# Designing a nanobody for the strand edge of an HMA domain-containing protein

How does a binder hold on to an exposed strand in which lysines sit beside greasy side chains? Such a site offers backbone groups for hydrogen bonding, positive charges and a little nonpolar surface, all close together. Here it belongs to an HMA domain-containing protein from Flavobacteriia, and the binder is a nanobody. All structures and outcomes below are computed predictions, and none comes from an assay.

Target sequence: MNKIILTLGIILIGFTAQSQEIKKNKNAKEVIKVDGVCGMCKKRIESAALKTKGVKFAIWSPETHQLNVILDERKTEVATIQQNILNVGHDILLDDNKKLIAKEEAYNSVHPCCKYRSDEIVKDHKGELKKQKKNNK

Starting nanobody: QVQLVESGGGLVQAGGSLRLSCAASGSISSKYKTGWYRQAPGKQRELVATITDNGSTKYADSVKGRFTISRDNAKNTVYLQMNSLKPEDTAVYYCRHIEFTDSLSIEYWGQGTQVTVSS

In silico complex, binder last:
Amino acid sequence: MNKIILTLGIILIGFTAQSQEIKKNKNAKEVIKVDGVCGMCKKRIESAALKTKGVKFAIWSPETHQLNVILDERKTEVATIQQNILNVGHDILLDDNKKLIAKEEAYNSVHPCCKYRSDEIVKDHKGELKKQKKNNK
Amino acid sequence: QVQLVESGGGLVQAGGSLRLSCAASGSISSKYKTGWYRQAPGKQRELVATITDNGSTKYADSVKGRFTISRDNAKNTVYLQMNSLKPEDTAVYYCRHIEFTDSLSIEYWGQGTQVTVSS
Repeated sequence: MNKIILTLGIILIGFTAQSQEIKKNKNAKEVIKVDGVCGMCKKRIESAALKTKGVKFAIWSPETHQLNVILDERKTEVATIQQNILNVGHDILLDDNKKLIAKEEAYNSVHPCCKYRSDEIVKDHKGELKKQKKNNK
Repeated sequence: QVQLVESGGGLVQAGGSLRLSCAASGSISSKYKTGWYRQAPGKQRELVATITDNGSTKYADSVKGRFTISRDNAKNTVYLQMNSLKPEDTAVYYCRHIEFTDSLSIEYWGQGTQVTVSS
């Protein structure tokens, strides 16, 4: 008897509290992994992110492929930022062996020396492989 | 949403056969391309074969006439039948599944299955 009454009270309280806590974060911090190799890629990726209404901050690292963004969730969402990045030819790296792939026309607009889908070009931008090939130290 | 499970790899003598399977779980798009890639030690990953949603197939020259890609739509599974295997077919074989929309493509990879062909 007491457990049934307490259970109903808990359910009602939990239900009410959950429905009242829907809010948008004005300064949501998100990380979007974006493929690319170079400083020209950095400029393209960051510019595409910052063109998205509600994005306040966007810094991309070629070493980690991480785009750190601050966004106003009342104005935009991660999916919109991702689409704008895809539109300038940069693939989105997702977890679980999954990618969002920019259309070929957009990827072809990436400068030839920054073709990040090519293993050869990626290796040329990594000084570590060139040091190993020299085998001088 | 989509997970790929590869199976059918293993050790086989030259001249033998293996059948690789790539089973897709979850909701699958009506527009897609599924394929097999392989990577031998010290080499770049290379295309082996592809099949599209409308049944069109493509093969690398090195496997034409020996390998056959096929699909079973009821099981959401793509197969690679590998006959007349050679030691140079030794590699990790990866399933790649690409789904197409009007605005983007979604790429999925499997974890890979080892194929070893002994002489």

Numbering runs sequentially along each chain, not by an antibody scheme. The nanobody's CDR3 loop lies along the target's strand from Lys98 to Ile101, reaching Asn97 and Lys103 in the flanking loops and Leu86 on a helix. Mutations are always in the nanobody, and each mutant is compared with the parent, the best design so far.

## 1. What does E107S do?

Glu107 in CDR3 pairs its backbone with the target's Lys99, forms a salt bridge with that lysine, and lies against both it and Ile101. The mutation is predicted to impair binding. No reliable pose emerges, so the new contacts are unknown, but a short, neutral serine cannot supply the salt bridge, which is a likely cause.

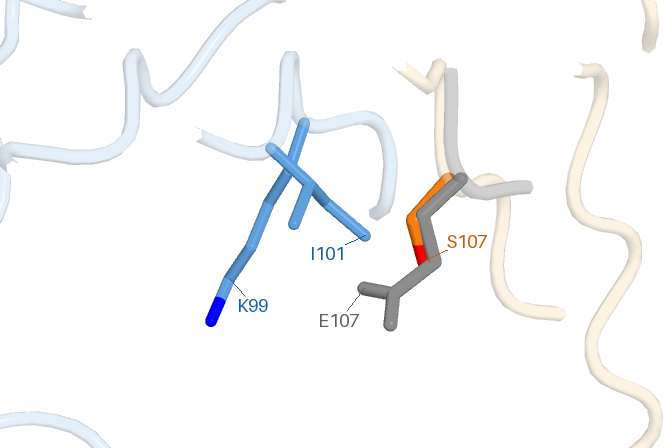
E107S beside the target's Lys99 and Ile101, with the old side chain gray, the new one orange and target residues blue. Here and below, any dashes link polar atoms that lie close in one sampled model; only those that persist from model to model count as bonds in the text.

## 2. How does S105W fare?

Ser105 in CDR3 rests against the target's Ile101, and their backbones share a hydrogen bond. With tryptophan here, predicted binding is greatly impaired. The mutant cannot be placed with confidence; the large ring may be hard to fit where the chains run so close.

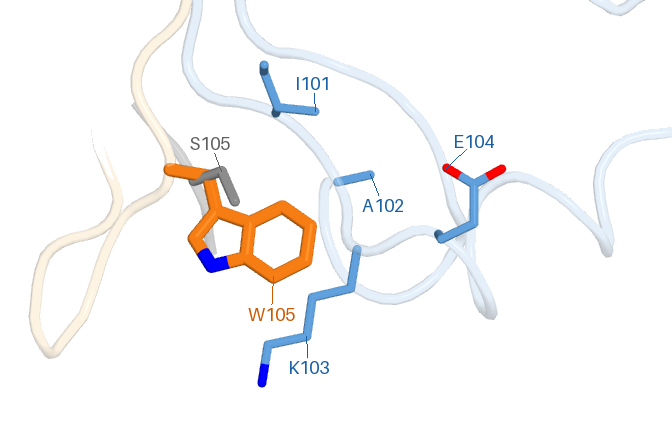
S105W with the target's Ile101, Ala102, Lys103 and Glu104.

## 3. What about S105N?

The same serine, paired with the target's Ile101, now becomes asparagine. This is predicted to improve binding, and the mutant becomes the parent. Asn105 keeps both the backbone bond and the contact with Ile101, while the nanobody's Thr101 gains a backbone hydrogen bond to the target's Lys103. A compact amide may help the loop settle along the strand.

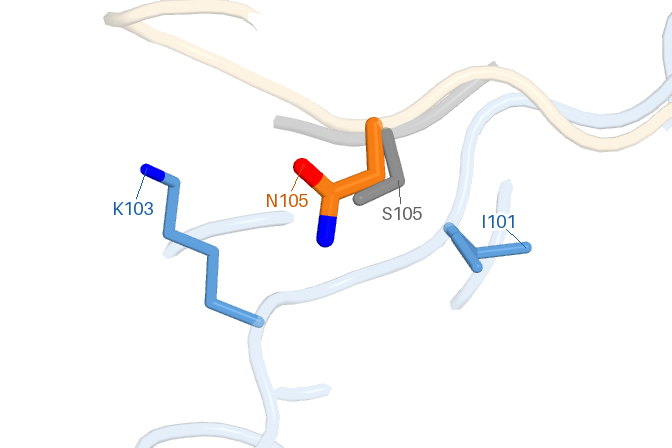
S105N near the target's Ile101 and Lys103.

## 4. What follows from T101G?

Thr101 in CDR3 makes that backbone hydrogen bond to the target's Lys103. Removing its side chain leaves predicted binding about the same, so the parent stays. Glycine makes the bond too, suggesting that the side chain contributes little.

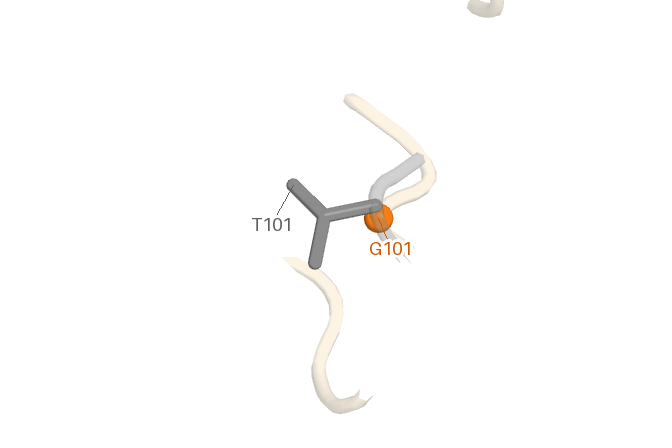
T101G, with no target residue close enough to draw.

## 5. What do T34S and L104F do together?

Thr34 in CDR1 has no lasting contact with the target, while Leu104 in CDR3 sits against the target's Leu86 and Leu100. The pair is predicted to improve binding, and both mutations are carried forward.

Ser34 stays out of contact, and Phe104 meets the same leucines. The nanobody's Asn105 gains a hydrogen bond to the target's Lys103, while its Asp102 loses a backbone bond to that lysine. A broad ring may cover the nonpolar patch better, but this mutant cannot separate the effects of its mutations.

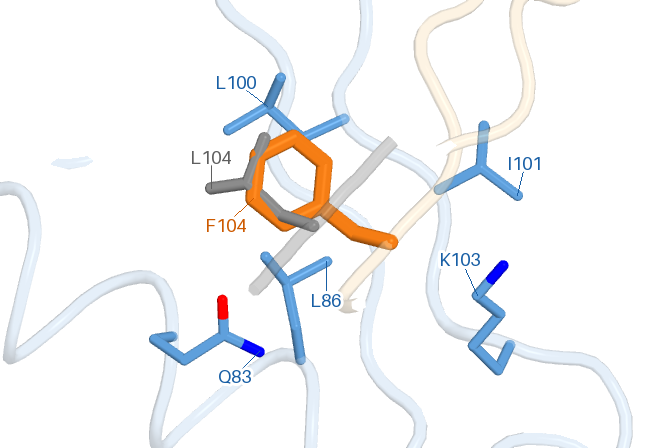
L104F among the target's Gln83, Leu86, Leu100, Ile101 and Lys103.

## 6. What is the effect of S103D?

Ser103 in CDR3 makes a backbone hydrogen bond to Gln83 on the target's helix. Aspartate is predicted to make little difference to binding and is not kept. It only grazes the target's Gln83 and Lys103; a weak attraction to the lysine may offset the lost bond.

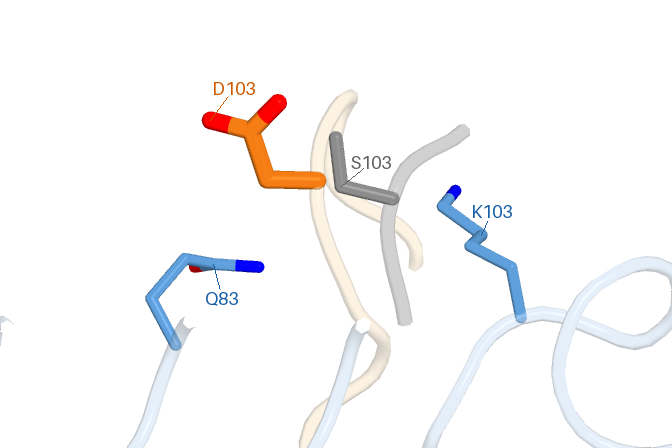
S103D near the target's Gln83 and Lys103.

## 7. Where does I98L lead?

The nanobody's Ile98, in CDR3, has no persistent contact with the target. Switching to leucine is predicted to improve binding, giving a new parent. Leu98 merely brushes the target's Ile101, which hardly explains the gain. Moving the side chain's branch away from the backbone might suit the loop's shape.

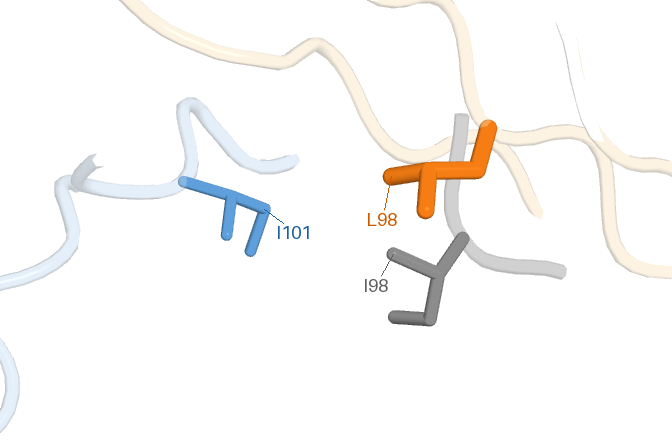
I98L beside the target's Ile101.

## 8. How do Y32N and N54E fare?

Neither Tyr32 in CDR1 nor Asn54 in CDR2 makes regular contact with the target. Predicted binding is essentially unchanged, and neither mutation is kept. The new residues also stay clear of the target, consistent with an interface centred on CDR3.

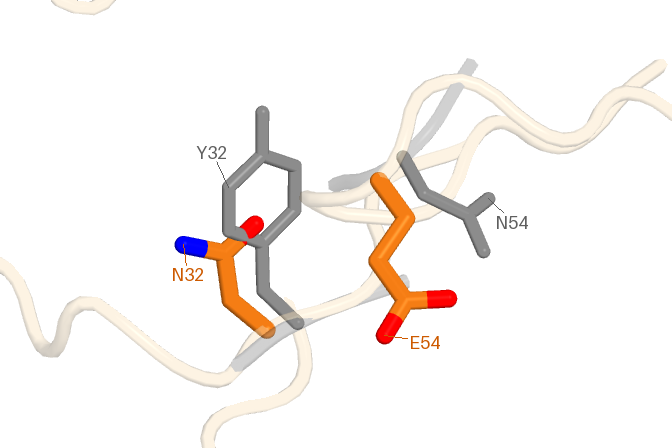
Y32N and N54E, with no target residue near enough to show.

## 9. What happens with N105F?

Asn105 pairs its backbone with the target's Ile101, leans on that residue and hydrogen bonds to Lys103. Phenylalanine is predicted to impair binding severely, so asparagine stays.

The backbone pairing survives, and the ring touches both target residues, but it cannot replace the amide's hydrogen bond. The nanobody's Ser103 also loses its bond to the target's Gln83. Serine fared far better here than tryptophan, so bulk probably matters as well as polarity.

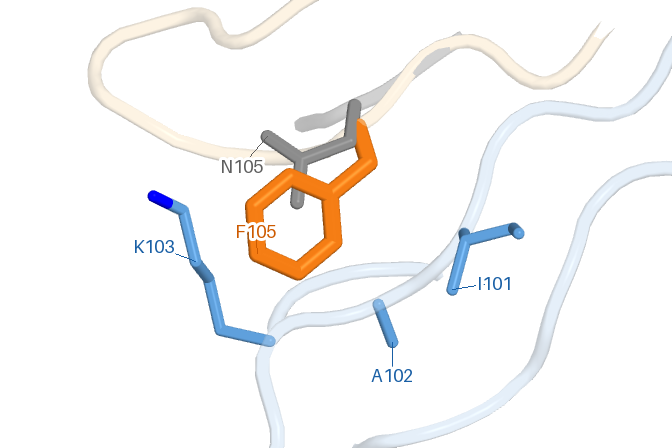
N105F with the target's Ile101, Ala102 and Lys103, the old binder laid onto the new pose.

## 10. What comes of E107W with Y108D?

Glu107 has its backbone bond and salt bridge to the target's Lys99 and touches Ile101; Tyr108, also in CDR3, lies against the target's Lys98. A large impairment of binding is predicted, and the parent stands. The pose is too uncertain to give contacts. Losing the glutamate would fit the E107S result, although either mutation could contribute.

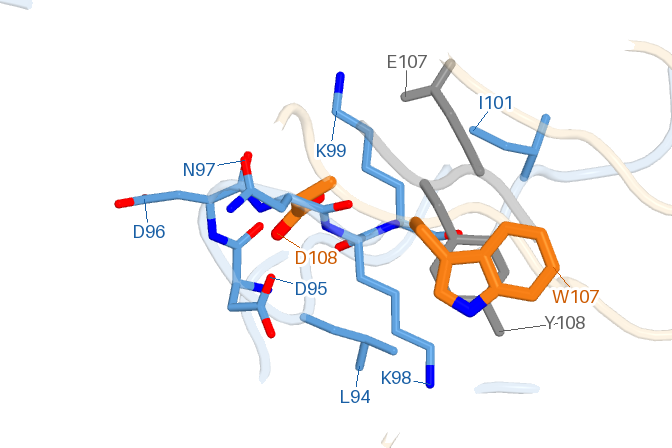
E107W and Y108D near the target's Asn97, Lys98, Lys99 and Ile101, the mutant laid onto the parent's pose.

## 11. And N105Q?

Glutamine lengthens Asn105, which meets the target's Ile101 and Lys103, by one methylene group. The prediction is impaired binding, so the mutation is dropped.

Gln105 retains only the backbone bond to Ile101. The nanobody's Thr101 and Ser103 lose their bonds to the target's Lys103 and Gln83, respectively, though its Asp102 regains a backbone bond to that lysine. The longer amide seems to shift the loop, suggesting that reach matters here.

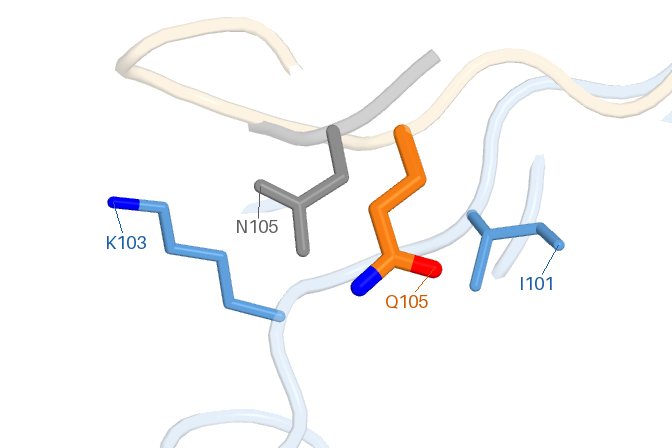
N105Q beside the target's Ile101 and Lys103.

## 12. What does Y108E bring?

Tyr108 rests on the target's Lys98. With glutamate in its place, predicted binding holds about level, and the parent is retained. Glu108 touches the lysine without forming a salt bridge. Elsewhere, the nanobody's Ser103 loses its bond to the target's Gln83, and its Asn105 and Ile106 lose side-chain contact with the target's Ile101 and Lys98, respectively. The contacts do not explain why this costs so little.

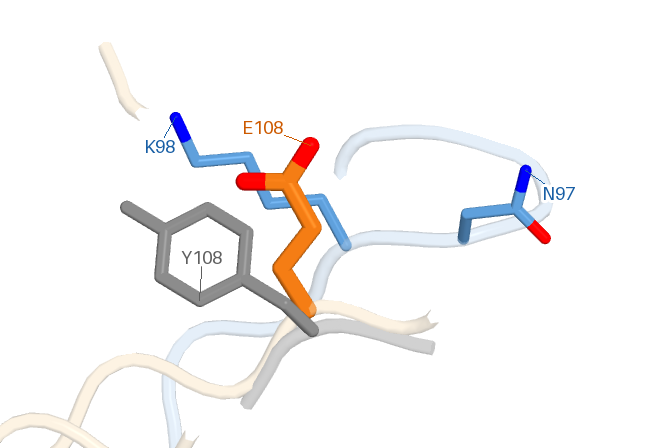
Y108E near the target's Asn97 and Lys98.

## 13. How do T101Q and Y108W compare with the parent?

The nanobody's Thr101 makes a backbone bond to the target's Lys103, and its Tyr108 touches the target's Lys98. No appreciable change in binding is predicted, and neither mutation is adopted. Gln101 and Trp108 preserve these contacts, which probably demand no particular side chain.

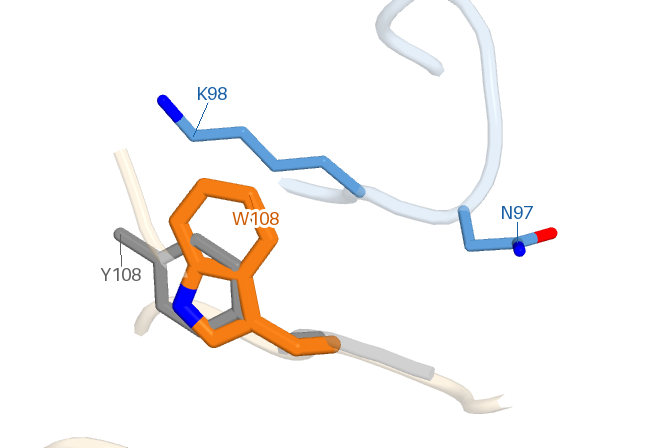
Y108W near the target's Asn97 and Lys98.

## 14. What is the result of F104I?

In the parent, Phe104 nestles against the target's Gln83, Leu86 and Leu100. Isoleucine is predicted to impair binding sharply, so phenylalanine remains.

Ile104 only skims those residues, and the nanobody's Thr101 and Asn105 both lose their hydrogen bonds to the target's Lys103. Being nonpolar is apparently not enough. Isoleucine branches next to the backbone and may lack the reach of leucine or phenylalanine.

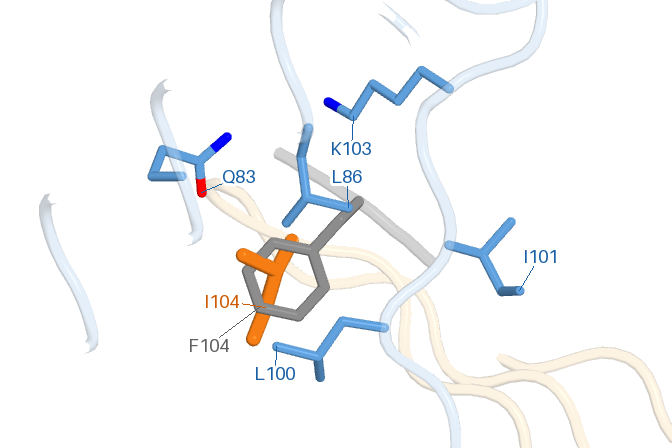
F104I among the target's Gln83, Leu86, Leu100, Ile101 and Lys103.

## 15. How does I106Q turn out?

Ile106 in CDR3 lies against the target's Lys98 and Leu100. Predicted binding is impaired by glutamine, which is not carried forward. Gln106 still meets the leucine but loses the lysine. A polar amide is probably a poorer match for a leucine and a lysine's hydrocarbon stem.

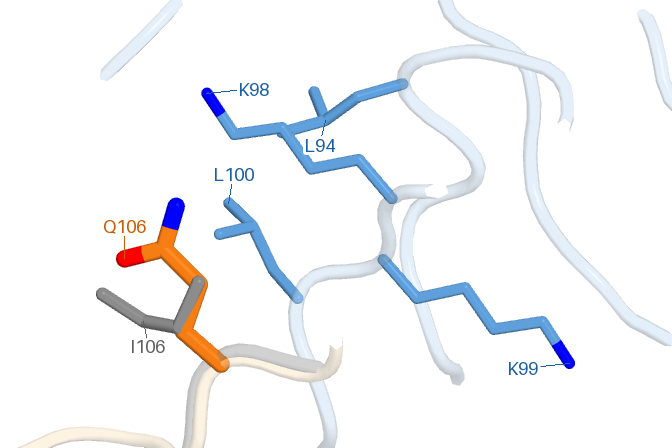
I106Q with the target's Leu94, Lys98, Lys99 and Leu100.

## 16. What do N105Y and E107A do together?

Asn105 engages the target's Ile101 and Lys103, while Glu107 engages its Lys99 and Ile101. The combination is predicted to impair binding greatly, leaving the parent in place.

Both new residues keep their backbone pairing and touch Ile101. However, Tyr105 lacks the hydrogen bond to Lys103, Ala107 loses the salt bridge and side-chain contact with Lys99, and the nanobody's Ser103 lets go of the target's Gln83. The blame cannot be divided, but backbone pairing alone seems insufficient.

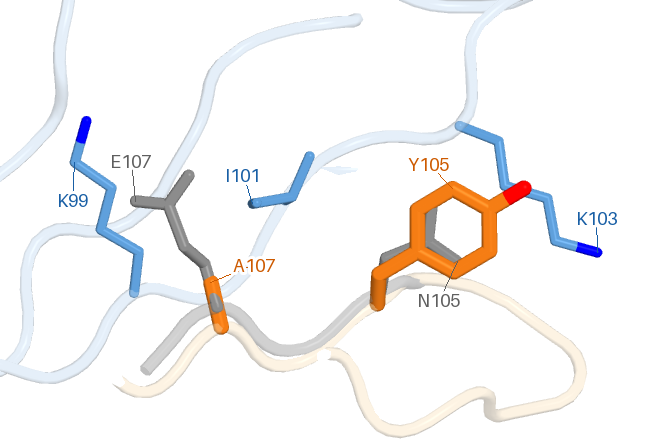
N105Y and E107A with the target's Lys99, Ile101 and Lys103.

## Which design comes out best?

The best is the parent established by mutant 7, carrying T34S, I98L, L104F and S105N. It is predicted to bind far better than the starting nanobody, with moderate confidence in the modelled interface.

Final sequence: QVQLVESGGGLVQAGGSLRLSCAASGSISSKYKSGWYRQAPGKQRELVATITDNGSTKYADSVKGRFTISRDNAKNTVYLQMNSLKPEDTAVYYCRHLEFTDSFNIEYWGQGTQVTVSS

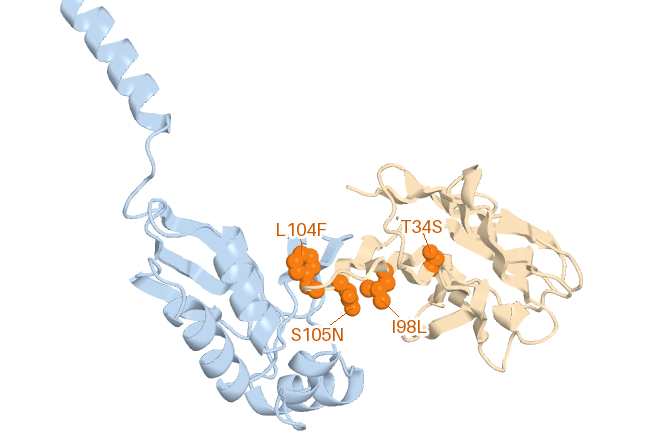
The whole final complex, with the target pale blue, the binder pale orange and side chains that differ from the start as orange spheres.

## What does this target want from a binder?

The predictions favor a CDR3 that runs along the target's strand, with the backbones of nanobody residues 105, 107 and framework Trp109 bonded to the target's Ile101, Lys99 and Asn97, respectively.

Along that stretch, they favor phenylalanine at 104 against the target's Gln83, Leu86 and Leu100, and a compact asparagine at 105 within reach of its Lys103. Position 106 suits a nonpolar isoleucine against the target's Lys98 and Leu100, and 107 suits a glutamate paired with its Lys99. Leucine is preferred at nanobody position 98, for unclear reasons, while positions 101, 103 and 108 tolerate some variation.

The changes predicted to be worth avoiding are isoleucine at 104, aromatic rings or the longer glutamine at 105, glutamine at 106, and loss of the glutamate at 107.